# Nanobody Variants Against a Pseudomonas Transcriptional Regulator

The target was the C-terminal region of a transcriptional regulatory protein from Pseudomonas. Its binding site comprised a helical face, the loops around it and neighbouring strands. All structures and binding effects described here were computed rather than measured.

Target sequence: MFRPPRTHEILTVEDLFLNVTQYKVVRDGKPLRLNPTNIEVLALLMRRSPAIVTQSEIATVLWGDGTLKNKNGVATRIHEIRQVVDIGFEVALIHTLHGVGYRLAAVEDAPEKGLVHQQS

Starting nanobody: EVQLVESGGGLVQAGGSLRLSCAASGFTSPIVGTDWYRQAPGKQRVVVASILDDGGANYSNSVKGRFTISRDNAKNTVYLQMNSLKPEDTAVYYCAADSYDEDYGGDGEYWGQGTQVTVSS

Backbone model:
Amino acid sequence: MFRPPRTHEILTVEDLFLNVTQYKVVRDGKPLRLNPTNIEVLALLMRRSPAIVTQSEIATVLWGDGTLKNKNGVATRIHEIRQVVDIGFEVALIHTLHGVGYRLAAVEDAPEKGLVHQQS
Amino acid sequence: EVQLVESGGGLVQAGGSLRLSCAASGFTSPIVGTDWYRQAPGKQRVVVASILDDGGANYSNSVKGRFTISRDNAKNTVYLQMNSLKPEDTAVYYCAADSYDEDYGGDGEYWGQGTQVTVSS
Repeated sequence: MFRPPRTHEILTVEDLFLNVTQYKVVRDGKPLRLNPTNIEVLALLMRRSPAIVTQSEIATVLWGDGTLKNKNGVATRIHEIRQVVDIGFEVALIHTLHGVGYRLAAVEDAPEKGLVHQQS
Repeated sequence: EVQLVESGGGLVQAGGSLRLSCAASGFTSPIVGTDWYRQAPGKQRVVVASILDDGGANYSNSVKGRFTISRDNAKNTVYLQMNSLKPEDTAVYYCAADSYDEDYGGDGEYWGQGTQVTVSS
């Protein structure tokens, strides 16, 4: 059986690029540093873009099943990723949908010119 | 109820300093990380500083070396020490925190109301 090589799996959303096999992340030409676990989470978000990815789906990447081992474990990983991917950029790519999940996409027109409305 | 309250903004001359505070209350789960955003007139909000619950900090290039984010766990407060302020730092500054939301049964993102920083030349 032929199994296609993974060396060409490149994910792109806006100016964010991920080479999944090489664990290389670039945004707007700037190399970013993420640990391998956070790269796997980022890859899930990018493959699914612009769809919502649930907390349970992210937990599967982190721990092998969708059960939270730590209530804050997914939020911690997303915060680590956002700290690297979005810091200093006017177009935030990683969005929390409070109580639902996360989405990697450019800000839609629904939020006014990149404003993030208060949740809760 | 969950609240983030920013304080410490104001008017300052270029070259001056301010310290912003983000006081958190009402959280039932630990805060996993806190960011400082700023929004200048006519611009989108931009993350300028970020701190993780382990103390790991990151900064945008525009503020690196001038701003310092820190956390006081005893006071449940995150600070942004802003030194060598420039007119370009004029913005509304917001803190945002990530934590699990017990009421929604999922991850939550919480925002303060913002504090104005104005840097005169």

Numbering runs sequentially along each chain and follows no antibody scheme. The target helix bearing N72, H79 and Q83 met all three binding loops (CDR1, CDR2 and CDR3), while the target loop around G88 met the framework. Each mutant was compared with its parent, the best design up to that point.

## 1. S50→N and N58→S

Together, the CDR2 mutations S50→N and N58→S decreased predicted affinity. In the parent, S50 hydrogen-bonded to target H79 and Q83, while N58 bonded to the backbone of target Q83 and lay against I87. The mutant could not be placed reliably. These polar contacts may depend on side-chain length, though neither mutation was tested alone.

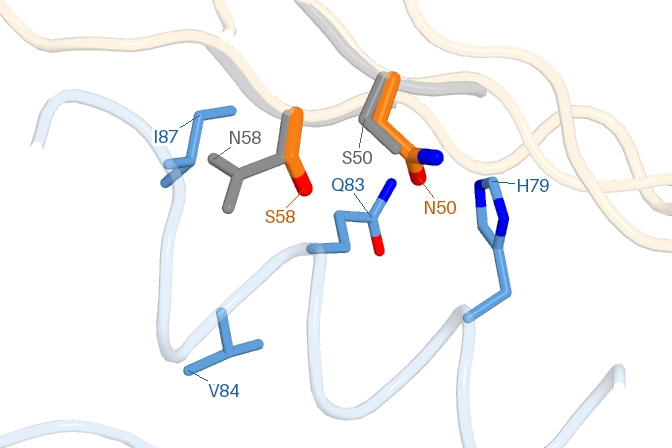
S50→N and N58→S overlaid on the parent's pose, with old side chains gray, new ones orange and target H79, Q83, V84 and I87 blue. The close-ups each come from a single predicted structure, whose polar contacts are dashed; only those that persist from model to model count as bonds in the text.

## 2. D35→K and G106→D

Predicted affinity decreased with D35→K in CDR1 and G106→D in CDR3. D35 had hydrogen-bonded to target H79, and G106 had grazed target Q55 and G99. No dependable binding geometry emerged. Lysine may be a poor partner for the histidine, or the loop may need glycine's flexibility.

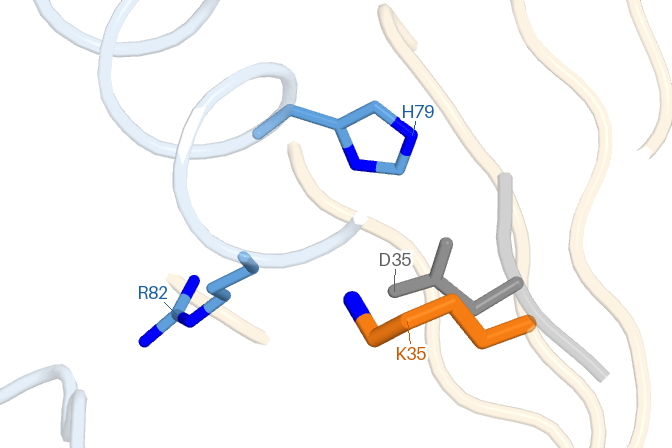
D35→K beside target H79 and R82.

## 3. V32→Y

The single CDR1 mutation V32→Y decreased predicted affinity. Valine had nestled against N72, A75 and T76 on the target helix. The much larger tyrosine probably crowded this patch, although the mutant's position was too uncertain to confirm that.

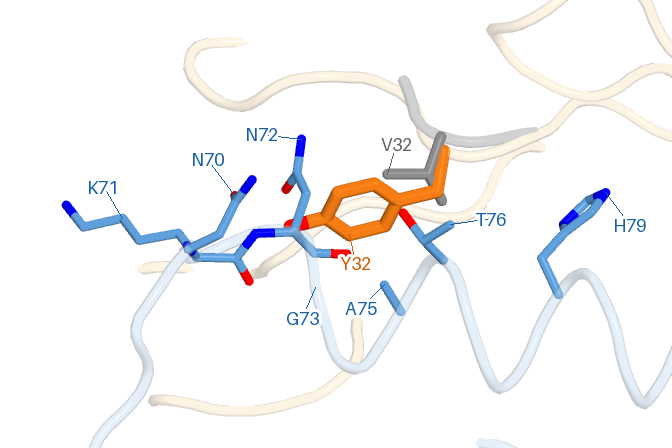
V32→Y overlaid on the parent's pose, near target N72, A75, T76 and H79.

## 4. L52→F and Y104→F

Combining L52→F in CDR2 with Y104→F in CDR3 decreased predicted affinity. L52 had rested on target H79, E80 and Q83, and Y104 on target H98 and G99. The new contacts were unresolved, and either the added bulk at 52 or the missing hydroxyl at 104 could have been responsible.

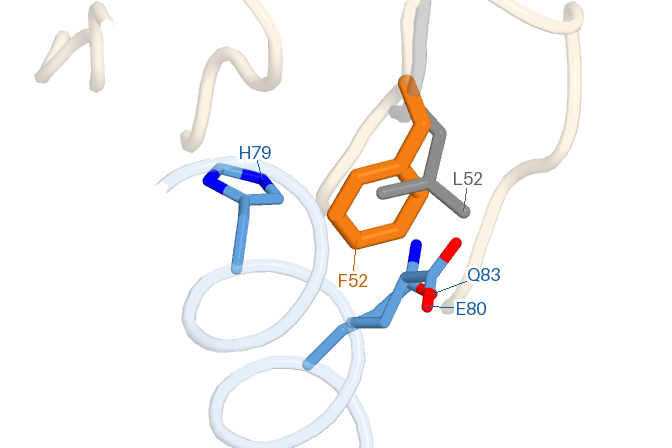
L52→F overlaid on the parent's pose, beside target H79, E80 and Q83.

## 5. L52→T and D107→S

The mutant carrying L52→T and D107→S showed a decrease in predicted affinity. D107, in CDR3, had hydrogen-bonded to target Q55 and Y102 and to the backbones of A75 and G99. Serine may be too short to sustain that network, and threonine offers the helix less nonpolar surface than leucine. There was no reliable complex in which to check either idea.

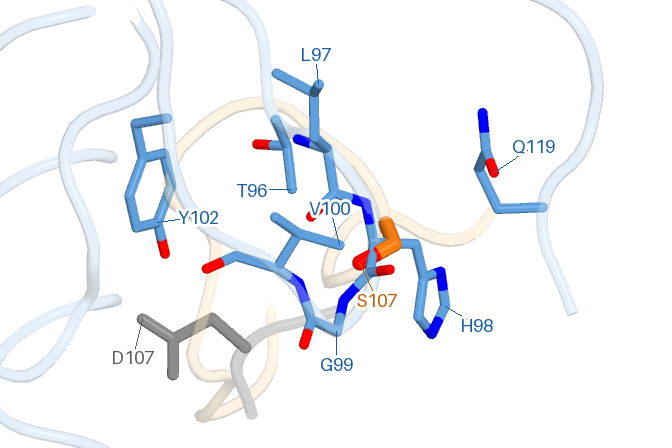
D107→S overlaid on the parent's pose, near target H98, G99 and Y102.

## 6. E109→Q

With E109→Q in CDR3, predicted affinity increased greatly, and this mutant became the parent. Glutamine kept the contact with target T96 and the backbone hydrogen bond to target H98, but gave up a salt bridge to target R82. Binder L52 and G56 also lost contacts with target Q83.

These losses do not explain the gain. One possibility is that a negative charge was unwelcome near the target's acidic E108 and D109, despite the salt bridge.

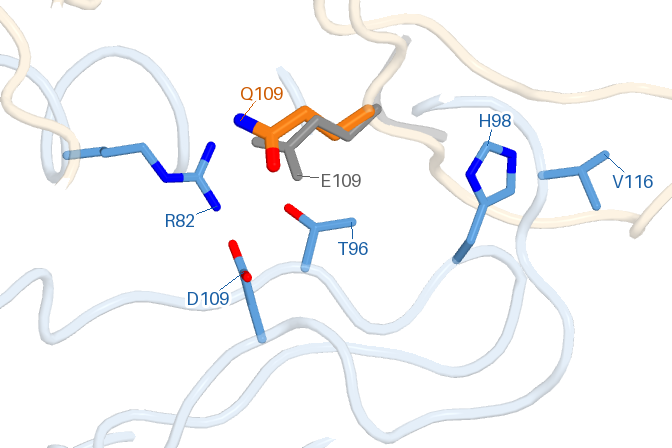
Binder E109→Q among target R82, T96, H98, D109 and V116.

## 7. V32→M and S50→N

Pairing V32→M with S50→N sharply decreased predicted affinity. V32 had fitted against target N72, A75 and T76, and S50 had hydrogen-bonded to target Q83. Both replacements were larger and may have crowded the helix, but the mutant had no trustworthy placement.

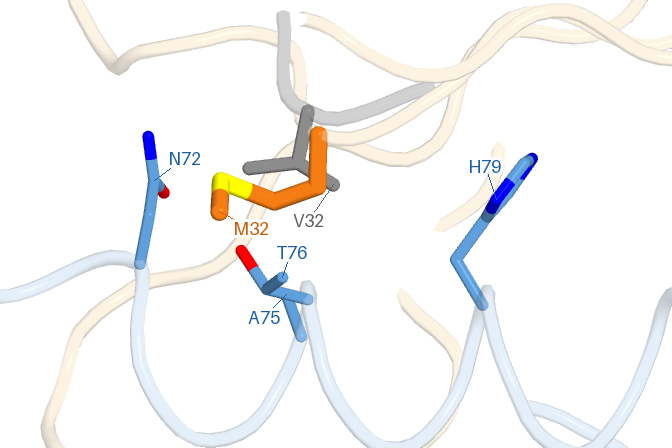
V32→M overlaid on the parent's pose, beside target N72, A75, T76 and H79.

## 8. S50→Y

S50→Y caused a large decrease in predicted affinity. Tyrosine lay against target H79, Q83 and I87 but lacked serine's hydrogen bond to Q83. Although some contacts formed elsewhere, framework V46 lost touch with target G88 and F89, and framework V47 lost its backbone bond to G88. The ring seems to have gained local contact at the framework's expense.

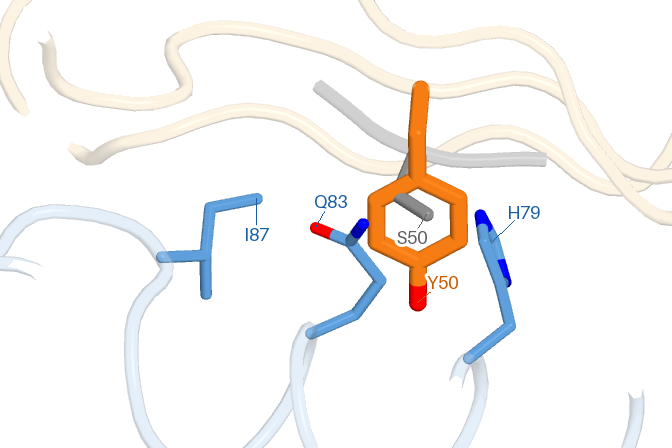
S50→Y beside target H79, Q83 and I87.

## 9. L52→Y and E102→L

Predicted affinity decreased steeply when L52→Y accompanied E102→L in CDR3. L52 had contacted target H79 and E80, and binder E102 had formed a salt bridge with target K71, which leucine cannot make. The binding geometry became uncertain, and the cost of the bulky ring could not be separated from that of the lost charge.

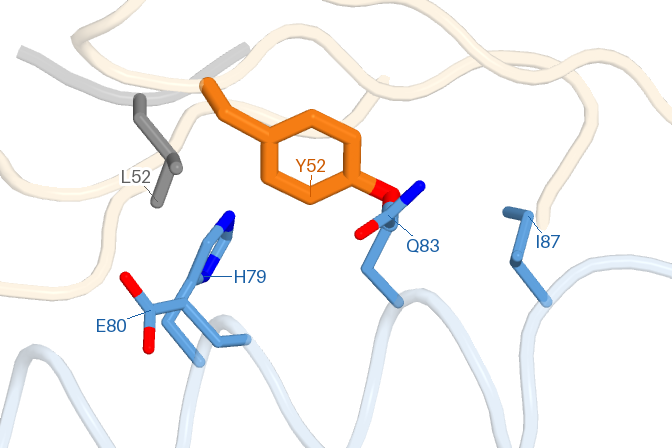
L52→Y near target H79, E80, Q83 and I87.

## 10. D107→F and G108→H

The adjacent CDR3 mutations D107→F and G108→H greatly decreased predicted affinity. Phenylalanine cannot reproduce aspartate's side-chain hydrogen bonds to target Q55 and Y102, and histidine added bulk where glycine had only brushed target T96 and H98. Either could have unseated the loop, though no convincing complex was obtained.

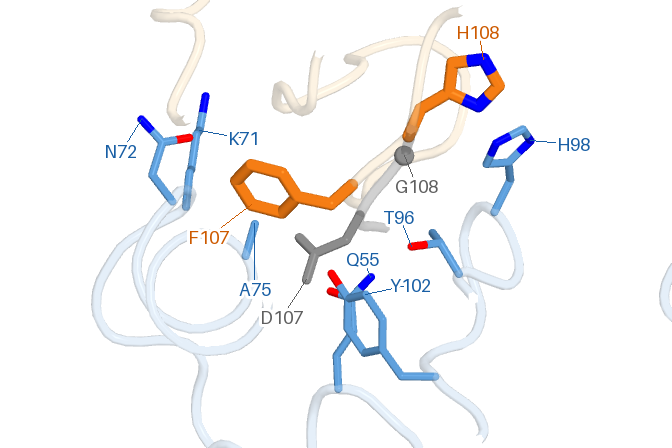
D107→F and G108→H near target Q55, A75, T96, H98 and Y102.

## 11. Q109→R

Q109→R increased predicted affinity and was carried forward. Arginine retained the contact with target T96, lost the backbone bond to target H98 and lay alongside target R82, despite their like charges.

Position 109 thus ranked arginine above glutamine above glutamate, the reverse of what pairing with R82 alone would suggest. The wider charge environment, including target D109, may have mattered more than that single neighbour.

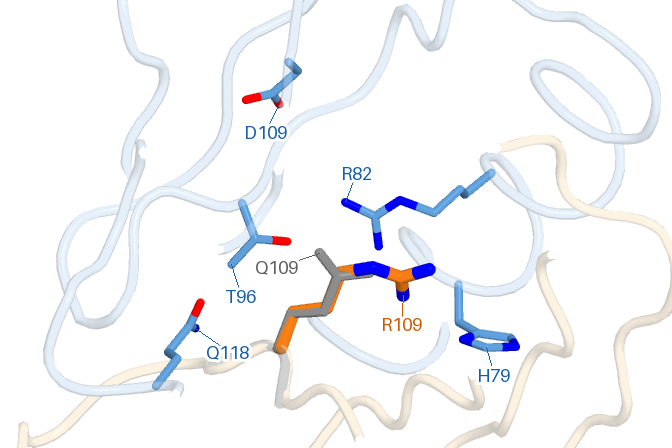
Binder Q109→R among target H79, R82, T96, D109 and Q118.

## 12. V32→H

A large decrease in predicted affinity followed V32→H. Histidine kept valine's contacts and added hydrogen bonds to target N72 and T76, while binder R109 regained its backbone bond to target H98. However, binder P30 and Y100 both lost backbone bonds to target N72. Accommodating the ring apparently cost more than the new bonds repaid.

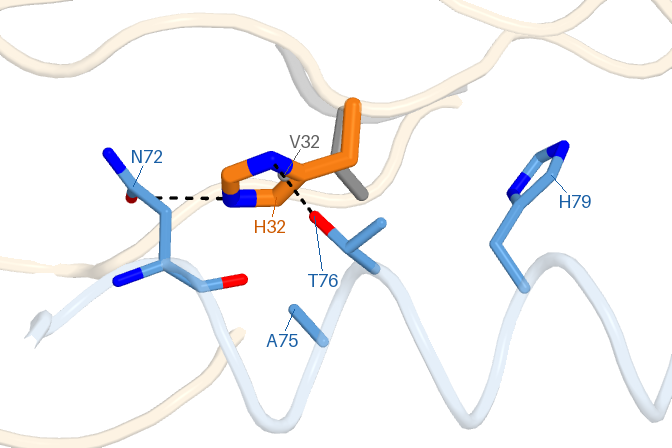
V32→H beside target N72, A75, T76 and H79.

## 13. T34→Q

T34→Q in CDR1 left predicted affinity essentially unchanged and was not retained. Both side chains only skimmed target H79, which suggests that this position contributed little to the interface.

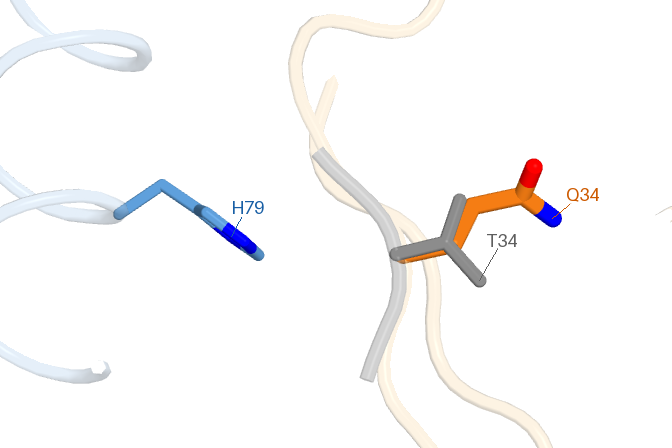
T34→Q near target H79.

## 14. V32→I

Predicted affinity decreased with V32→I. Isoleucine touched the same target residues as valine, but hydrogen bonds disappeared between binder P30 and target N72, and from binder S50 and D98 to target H79. Even one extra carbon appeared to disturb the surrounding polar contacts.

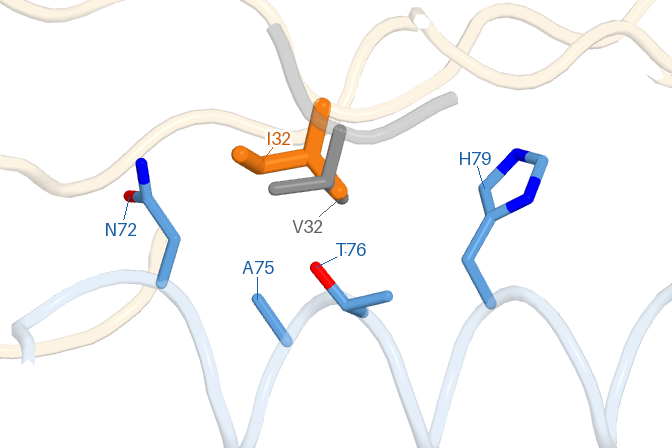
V32→I beside target N72, A75, T76 and H79.

## 15. Y110→F

After Y110→F in CDR3, predicted affinity stayed about the same, and the parent was kept. Phenylalanine preserved the ring contact with target H98 but lost the hydrogen bond, implying that tyrosine's hydroxyl added little.

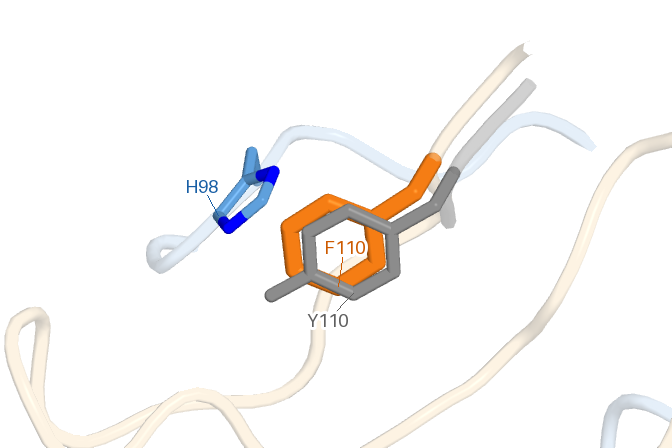
Y110→F beside target H98.

## 16. V32→H and G33→A

V32→H together with G33→A strongly decreased predicted affinity. Alanine pressed against target H79, which glycine had scarcely reached, but histidine contacted only target N72. The nanobody shifted, making some new contacts while losing those of binder P30 with target N72 and binder V46 with target G88 and F89. V32→H had been very costly alone, and alanine did not rescue it.

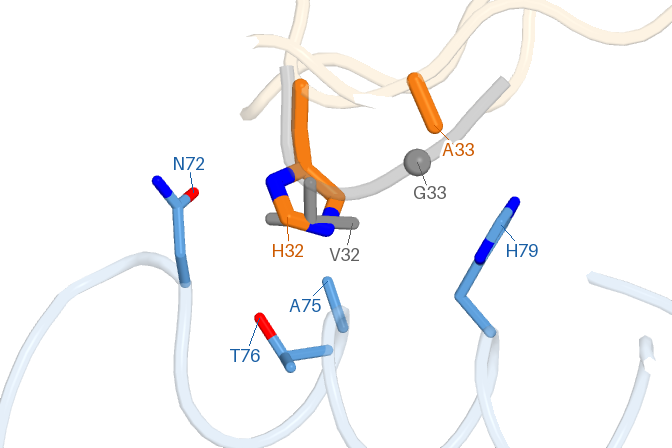
V32→H and G33→A near target N72, A75, T76 and H79.

## 17. D53→S and D54→S

The CDR2 mutations D53→S and D54→S increased predicted affinity, and both were kept. Neither position touched the target consistently before or after, so direct contacts do not explain the result. Removing adjacent negative charges might have altered the loop's shape or eased longer-range repulsion.

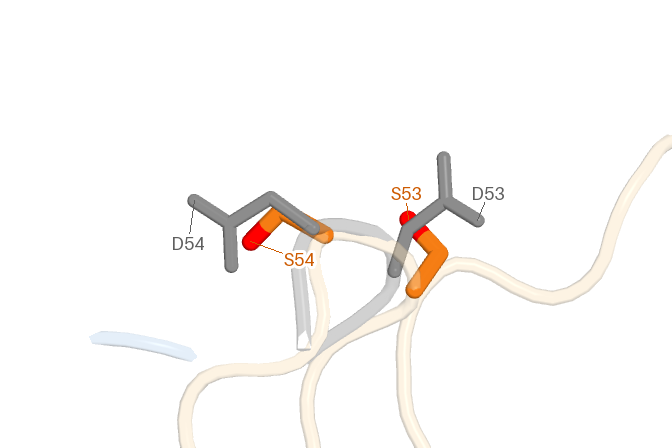
D53→S and D54→S, with no target residue close enough to be drawn.

## The final design and what the target favors

Mutant 17 was the best design overall. It carried D53→S, D54→S and E109→R, and its predicted affinity was far above that of the starting nanobody.

Final nanobody: EVQLVESGGGLVQAGGSLRLSCAASGFTSPIVGTDWYRQAPGKQRVVVASILSSGGANYSNSVKGRFTISRDNAKNTVYLQMNSLKPEDTAVYYCAADSYDEDYGGDGRYWGQGTQVTVSS

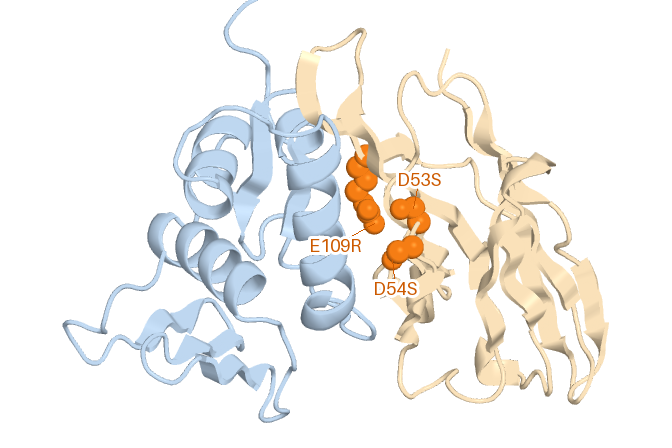
The final complex, with the target pale blue, the binder pale orange and side chains that differ from the start as orange spheres.

Against the target helix, the predictions favored compact binder side chains: valine at 32, serine at 50 and leucine at 52. Binder D35 and D98 supplied hydrogen bonds to target H79, and binder N58 to the backbone of target Q83. In CDR3, D107 linked target Q55 and Y102, E102 paired with target K71, and aromatic rings at 104 and 110 met target H98. Framework V46 and V47 provided nonpolar contact with the loop around target G88. Many of these preferences rest only on modelled contacts or paired mutations.

The predictions also favored arginine at binder position 109 and the serine pair at 53 and 54 over acidic residues. They argued most clearly against enlarging positions 32 and 50, where larger side chains could touch the target well yet disrupt hydrogen bonds elsewhere in the interface.